Shaping a nanobody against a PadR family regulator

The surface covered by this nanobody was mostly helical, a patch of leucines and isoleucines edged by charged side chains and stretches of loop. It belonged to a PadR family transcriptional regulator from Flavobacterium, of which the sequence below may be one domain. All structures and binding effects described here were computed, and none was measured.

Target: MKPEEIISWIFLALGISSKNEAVGYERISQIADGINHAIPTHKEIQFSINWLISKNLVSKNDKKYSLSENGKILFSKSEIKSQILLSLWKELEHEIKLLNSDIA

Starting nanobody: QVQLVESGGGLVQAEGSLRLSCLVSGDTSNIVYLGWYRQAPGKQREFVARIFMEGYLDYADSVRGRFTISKDNSKKTLYLQMGSLQPEDTAVYYCRLKSSGSYWGQGTQVTVSS

A model of the two together, with the target as the first chain:
Amino acid sequence: MKPEEIISWIFLALGISSKNEAVGYERISQIADGINHAIPTHKEIQFSINWLISKNLVSKNDKKYSLSENGKILFSKSEIKSQILLSLWKELEHEIKLLNSDIA
Amino acid sequence: QVQLVESGGGLVQAEGSLRLSCLVSGDTSNIVYLGWYRQAPGKQREFVARIFMEGYLDYADSVRGRFTISKDNSKKTLYLQMGSLQPEDTAVYYCRLKSSGSYWGQGTQVTVSS
């Protein structure tokens, strides 16, 4: 998988699982596994979370993670376009590619 | 320690409807999603629909618009409303609970006659 695909996978897992309260690595991993039928590696989760924090899309508090205000805006924008999970993943990947191309 | 019991299968004519149920019992902590899969004679088991505990849905393209997945948390029951049934929908339908691993029901036969 390309980096943007991995990041969007983890962002999706975090976005759907943290709506009511922040979640830890284990819950993110369980949801990500459910989405893609593959357990993400620790490196994949860590890399994705660090990138998302660096873009102010994810907030960390005491080993738990949730969407920041900017992350919620991006997630909700993509949700409005599609609430079918796999389509939502593709929308989030597109948005992450746009953010990543601004770095390059 | 999770048990899944499907019901509601049967024989129905083409264009008919059926509603499948799956009763979930046992330790249901840490559920990721509940889902329906099916296996026709001579084919591999295939995905039909799933519902994440947070409410997000997925459908296979072949059933989109005809089938509706839902759940009732108070009754611990997963449903599949099947409409506009066709002979190619004939299969054994299985309930799946995805957590860290997977649990499967015994299956319920759906037969659609032409």

Residues are numbered sequentially along each chain, without an antibody numbering scheme. At the start, the binder's CDR2 loop lay across the target's Ile16, Ile35, Leu85 and Leu88, while CDR1 met the helix running from Arg27 to Gly34. In each round, a script made substitutions in the working design, the best binder so far, and the variant was compared with it.

Round 1 introduced Glu54Gly + Tyr59Asn, and predicted affinity increased. In CDR2, Glu54 had rested against the target's Ile16, an awkward partner for a carboxylate. Glycine gave up that contact, and the binder's Met53 settled against the target's Ile16 and Ile31. Neither residue at position 59 made steady contact. Removing the glutamate was the likelier benefit, though this round could not separate the two. Both substitutions entered the working design.

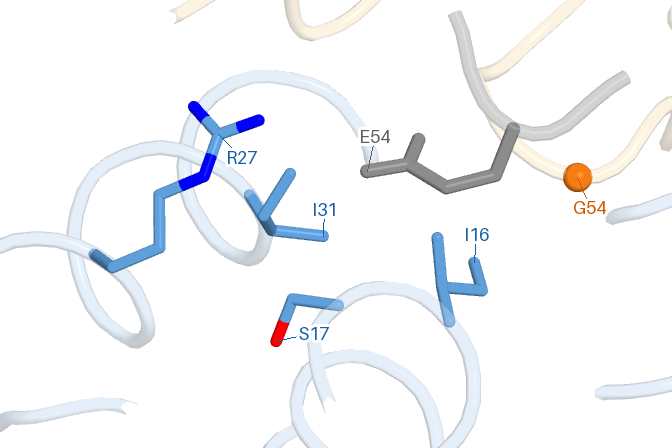
Glu54Gly beside the target's Ile16, Arg27 and Ile31, with the old side chain gray, the new one orange and target residues blue. Each close-up shows one of several predicted models, with close polar atoms joined by dashes; a bond that most other predictions lack is treated as absent in the text.

Round 2 tried Arg50Glu + Ser100Asp, giving a much poorer predicted binder that could not be placed reliably on the target. Arg50 in CDR2 had donated hydrogen bonds to the backbone of the target's Gly34 and Ile35, which glutamate cannot do. That seemed the likelier cause, since Ser100 in CDR3 had only grazed the target's Gln30.

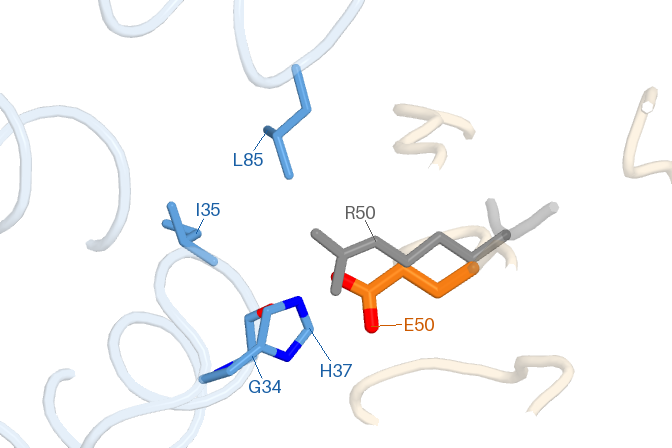
Arg50Glu with the target's Gly34, Ile35 and His37.

With Tyr56Phe in round 3, predicted affinity decreased. This CDR2 tyrosine had packed against the target's Ile16, Glu79, Leu85 and Leu88 and hydrogen-bonded to Lys19 and Glu79. Phenylalanine lost those bonds and traded Leu85 for the target's Phe75. Without its hydroxyl, the ring apparently fitted less well.

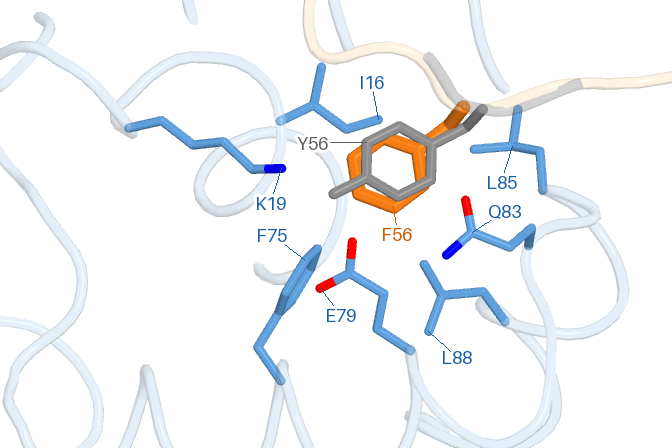
Tyr56Phe among the target's Lys19, Phe75, Glu79 and Leu85.

Ser29Arg + Asp58Tyr, in round 4, left predicted affinity about the same. Asp58 in CDR2 had touched the target's Leu86, and tyrosine added packing on Leu85 and His37 and a hydrogen bond to the histidine. However, the binder's Arg50 lost its bond to the target's Ile35, perhaps offsetting the gain. Arg29 in CDR1 found no lasting partner. Neither substitution was kept.

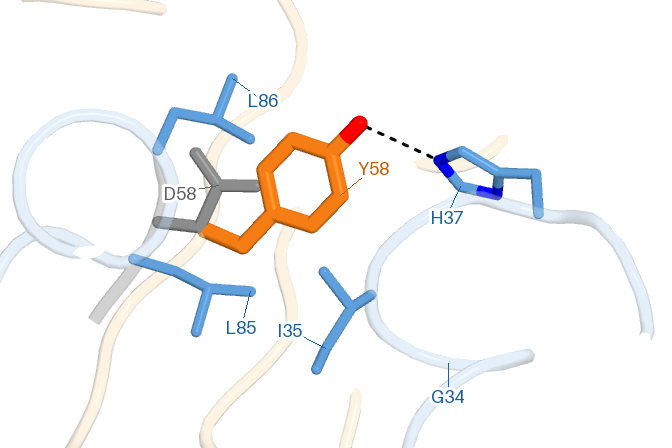
Asp58Tyr near the target's His37, Leu85 and Leu86.

Round 5 tested Ser100Thr, with no real change in predicted affinity. Threonine formed a hydrogen bond to the target's Gln30, which serine had only brushed. Such a bond may be worth little where water can serve equally well, and serine stayed.

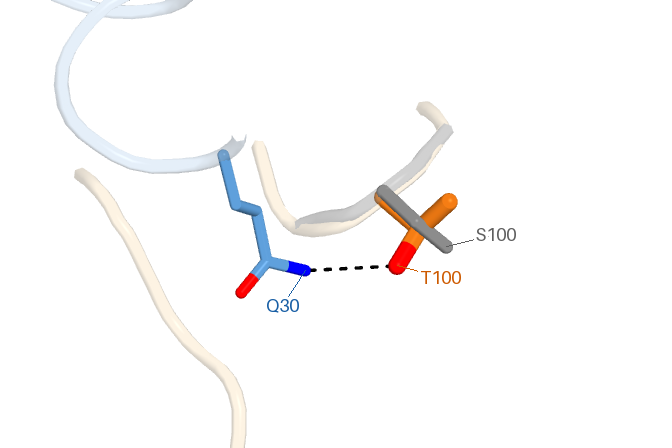
Ser100Thr beside the target's Gln30.

Round 6 made Tyr56Ile, which was expected to be a stronger binder. Isoleucine gave up the hydrogen bonds to the target's Lys19 and Glu79 but kept the packing on Ile16, Leu85 and Leu88. The binder's Phe52 also gained contact with Ile16, although its Lys98 lost a salt bridge to the target's Asp33. A compact, branched side chain probably let the loop sit more snugly on the hydrophobic patch. Ile56 joined the working design.

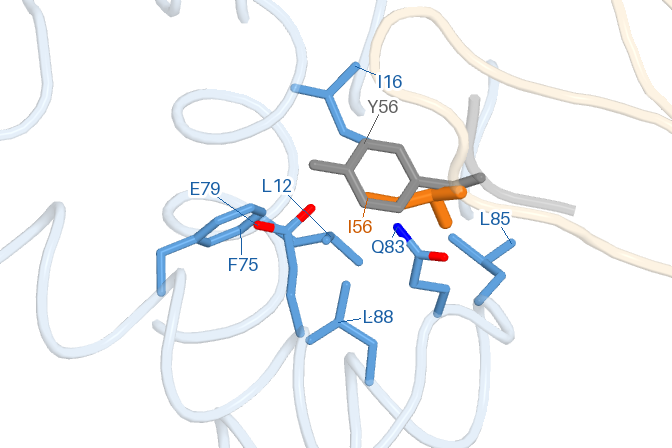
Tyr56Ile among the target's Ile16, Glu79, Leu85 and Leu88.

In round 7, Gly54Glu was expected to reduce affinity sharply. Glycine had barely reached the target, whereas glutamate pressed on its Ile16 and Ser17 and formed a salt bridge with Arg27. Meanwhile, the binder's Asn30 lost its backbone bond to Arg27, and its Arg50 let go of the target's Ile35. Fitting the glutamate in seemed to cost more than the salt bridge returned, supporting glycine's role in round 1.

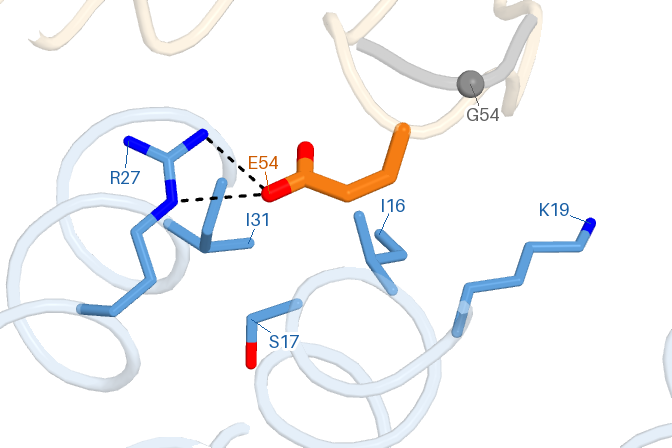
Gly54Glu with the target's Ile16, Ser17 and Arg27, the old binder laid onto the new pose.

Round 8 paired Asn30Asp + Gly55His and produced a poorer predicted binder. In CDR1, Asp30 lost the backbone hydrogen bond that asparagine had made to the target's Arg27, despite its complementary charge. His55 in CDR2 only skimmed the target's Gln83, as glycine had. Either the lost bond or a less accommodating loop could have been responsible.

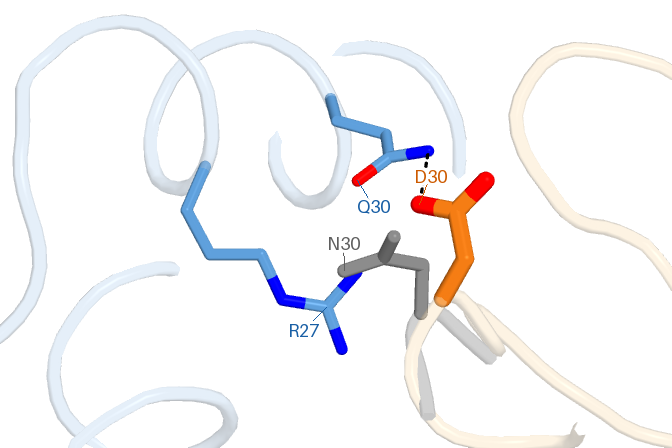
Asn30Asp beside the target's Arg27 and Gln30.

Ile56Tyr + Ser100Tyr followed in round 9, and predicted affinity fell. Tyr56 recovered its bonds to the target's Lys19 and Glu79, and Tyr100 lay against the target's Glu26 and Gln30. The binder's Phe52, however, slipped off Ile16, and its Asp58 off Leu85. This agreed with the preference for isoleucine in round 6, though the effect of Tyr100 remained unknown.

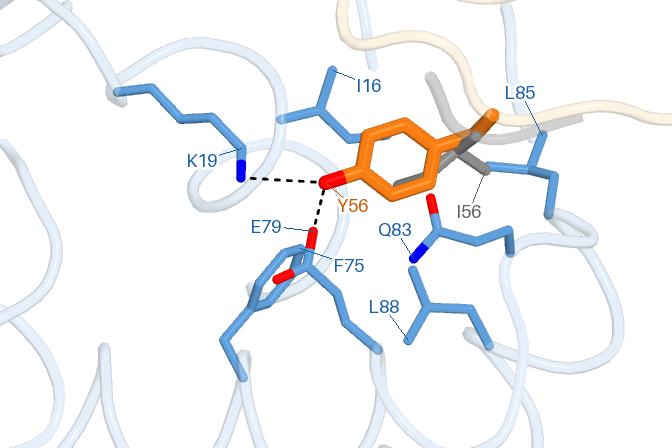
Ile56Tyr among the target's Ile16, Lys19, Glu79 and Leu85.

Round 10 brought Arg50Asp + Asp58Met, expected to be a far weaker binder. No trustworthy complex emerged. Aspartate could not replace arginine as a donor to the target's Gly34 and Ile35 backbone, echoing round 2. Replacing Asp58, which had rested on the target's Leu85, may also have contributed.

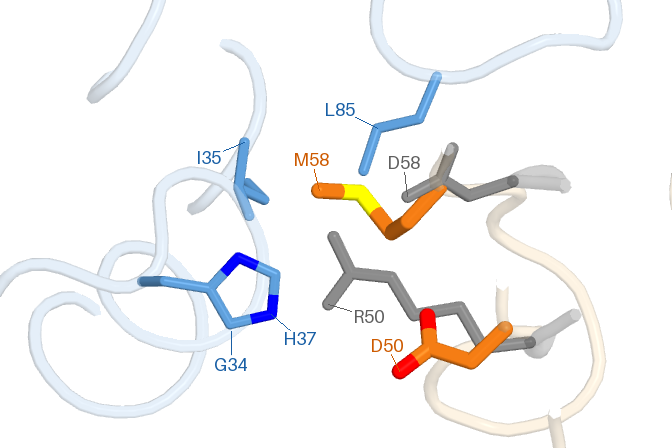
Arg50Asp + Asp58Met with the target's Gly34, Ile35 and Leu85.

Ile31Val in round 11 made little difference to predicted affinity and was not adopted. This CDR1 residue bonded to the target's Arg27 through its backbone, which valine did equally well.

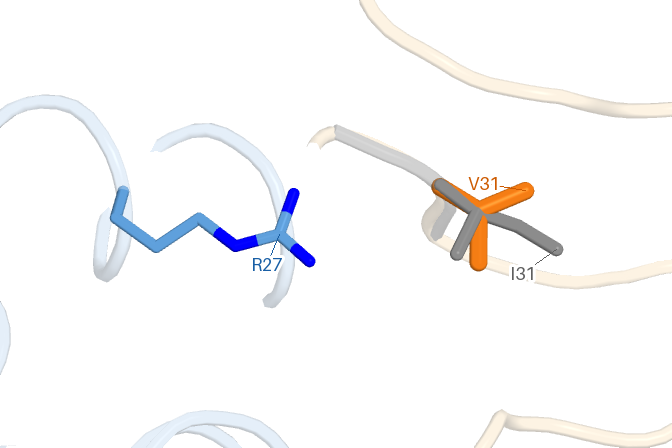
Ile31Val beside the target's Arg27.

Round 12 combined Phe52Ile + Ser100Val, which was expected to reduce affinity. The Phe52 ring in CDR2 had spanned the target's Ile16, Gly34, Ile35 and Leu85, but isoleucine reached only Leu85. Val100, like serine, hardly met the target's Gln30, so the lost aromatic packing was the more plausible explanation.

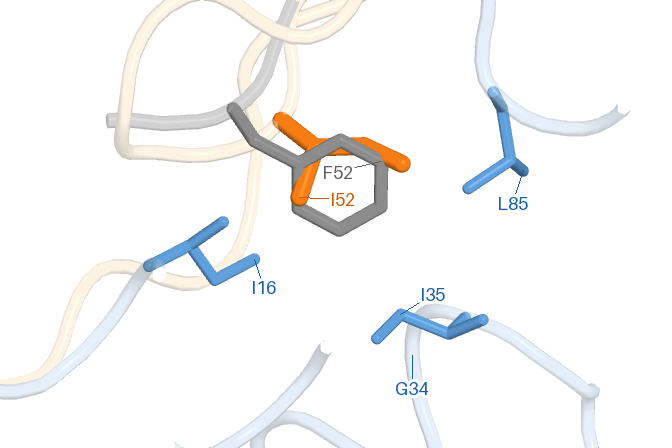
Phe52Ile among the target's Ile16, Gly34, Ile35 and Leu85.

For Ile31Val + Asp58Lys in round 13, predicted affinity dropped steeply. Val31 kept its backbone bond and had been neutral alone, which pointed to the lysine. Lys58 still touched the target's Leu85, but the binder's Arg50 exchanged its bond to the target's Ile35 for one to His37. A second positive charge may have unsettled the arginine, though a similar exchange had been tolerated in round 4.

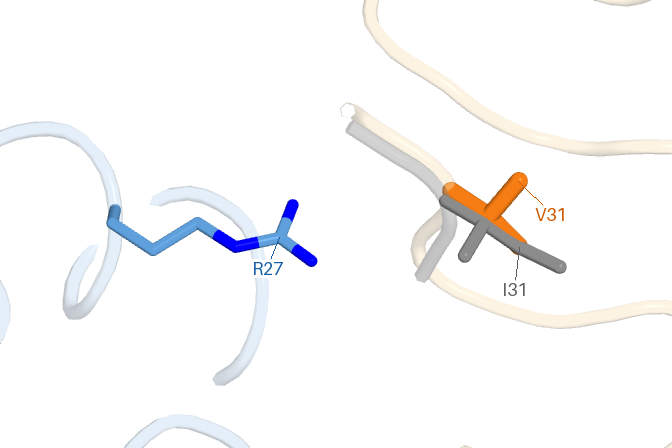
Ile31Val, one of this round's substitutions, beside the target's Arg27.

Phe52Lys, alone in round 14, yielded a much poorer predicted binder with no dependable placement on the target. It put a charge where the ring had covered the target's Ile16, Ile35 and Leu85. Burying lysine among hydrocarbon side chains is costly, which probably explained the loss.

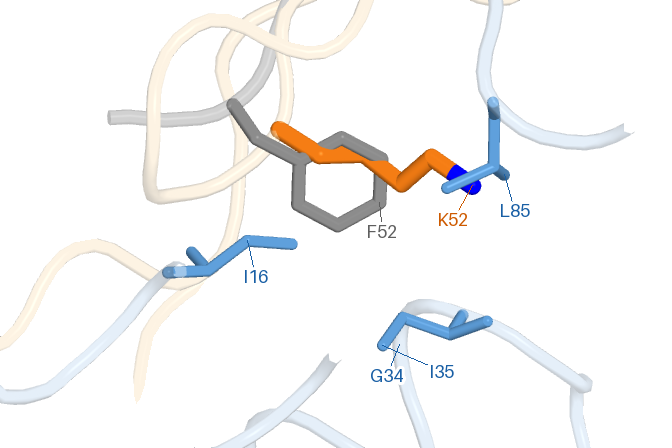
Phe52Lys with the target's Ile16, Ile35 and Leu85, the variant laid onto the earlier design's pose.

Round 15 tried Asn30Gln + Met53Ile, and predicted affinity held roughly level. The binder's new glutamine preserved the backbone bond to the target's Arg27. Ile53 packed on the target's Ile16 and Ile31, where methionine by then made little contact, but the binder's Arg50 lost its bond to the target's Ile35. The effects may have cancelled, and the pair was set aside.

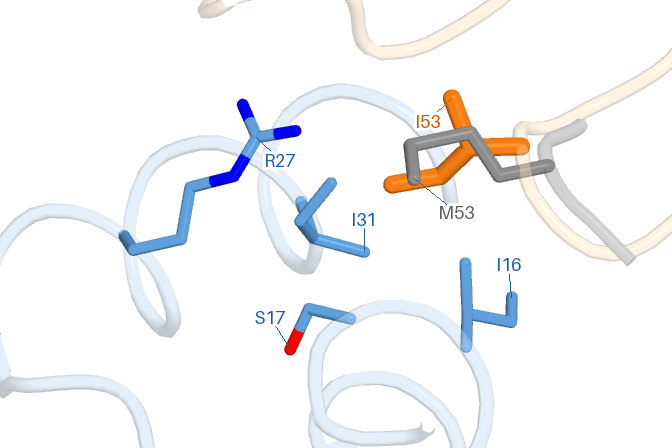
Met53Ile near the target's Ile16, Arg27 and Ile31.

In round 16, Leu57Ser was expected to leave affinity essentially unchanged. This CDR2 position made backbone-to-backbone hydrogen bonds with the target's Gln83 and Leu85. Serine kept them and lost only the packing on Ile84, suggesting that the main chain mattered most here. Leucine remained in the working design.

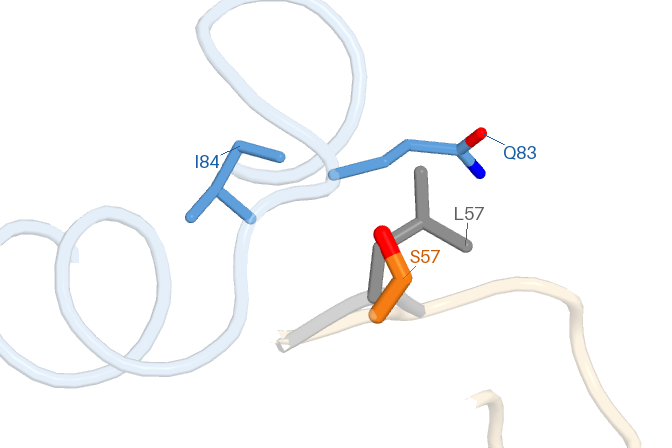
Leu57Ser beside the target's Gln83 and Ile84.

Round 17 introduced Gly54Tyr + Leu57Asn, and predicted affinity decreased greatly. Tyr54 packed on the target's Lys19 and hydrogen-bonded to Asn20. Asn57 kept the backbone pairing and lost the target's Ile84, as the tolerated serine had. Suspicion therefore fell on replacing glycine, whose flexibility the loop may have needed, although the contacts alone did not explain the drop.

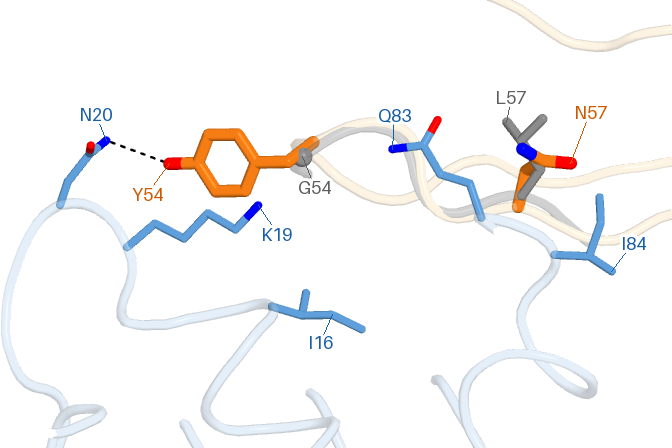
Gly54Tyr + Leu57Asn with the target's Lys19, Asn20, Gln83 and Ile84.

Ile31Leu + Ser100Thr, in round 18, gave a comparable predicted binder and was not carried forward. Leu31 retained the backbone bond to the target's Arg27, and Thr100 again bonded to the target's Gln30. Both positions appeared tolerant of conservative changes.

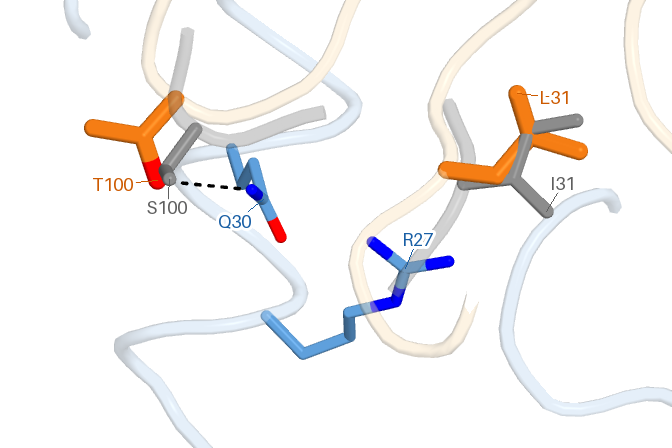
Ile31Leu + Ser100Thr beside the target's Arg27 and Gln30.

Round 19 tested Ile56Met, which was expected to be a much weaker binder. Methionine kept the target's Ile16 and Leu88 but left Leu85 for Phe75 and Glu79, much as phenylalanine had. The binder's Leu57 lost its backbone bond to the target's Gln83, and its Arg50 lost the bond to Ile35. The longer side chain seemingly shifted the loop, suggesting that shape mattered as well as hydrophobicity.

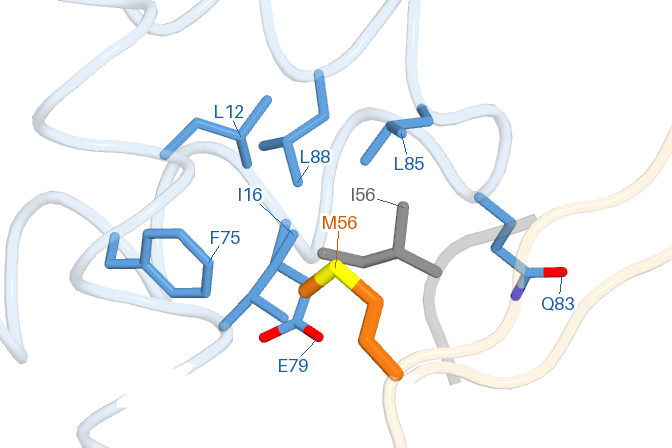
Ile56Met among the target's Ile16, Phe75, Glu79 and Leu85.

The best design overall was the one from round 6, carrying Glu54Gly + Tyr56Ile + Tyr59Asn. It was a far better predicted binder than the starting nanobody, with a modelled interface of moderate confidence.

Final nanobody: QVQLVESGGGLVQAEGSLRLSCLVSGDTSNIVYLGWYRQAPGKQREFVARIFMGGILDNADSVRGRFTISKDNSKKTLYLQMGSLQPEDTAVYYCRLKSSGSYWGQGTQVTVSS

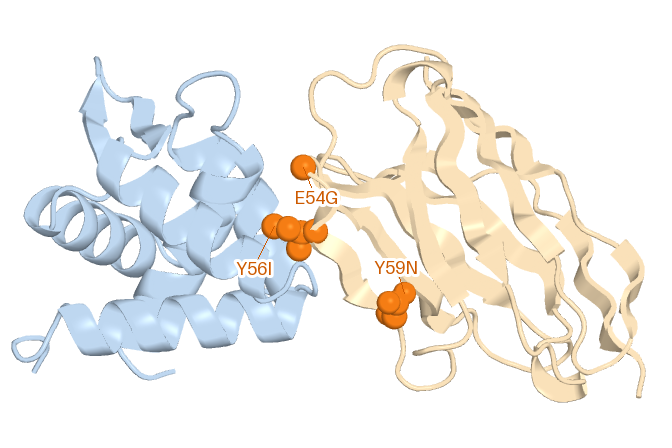
The whole final complex, with the target pale blue, the binder pale orange and side chains that differ from the start as orange spheres.

Taken together, the predictions favored an interface carried by CDR2. They preferred an aromatic ring at binder position 52, spread over the target's Ile16, Ile35 and Leu85, and a compact, branched isoleucine at 56, against Ile16, Leu85 and Leu88. They also favored arginine at 50 to bond with the target's Gly34 and Ile35 backbone, and glycine at 54. Binder positions 31 and 57 worked mainly through their backbones and allowed some side-chain variety, while Val32 and Tyr33 in CDR1 packed along the target's helix.

The predictions argued against a charge at binder position 52, glutamate at 54, methionine or phenylalanine at 56, and lysine at 58. On the evidence of paired substitutions, they also disfavored acids at 50 and a bulky ring at 54. Extra hydrogen bonds and salt bridges did not reliably raise predicted affinity, and the best design was one in which CDR2 fitted the hydrophobic patch with its backbone bonds intact.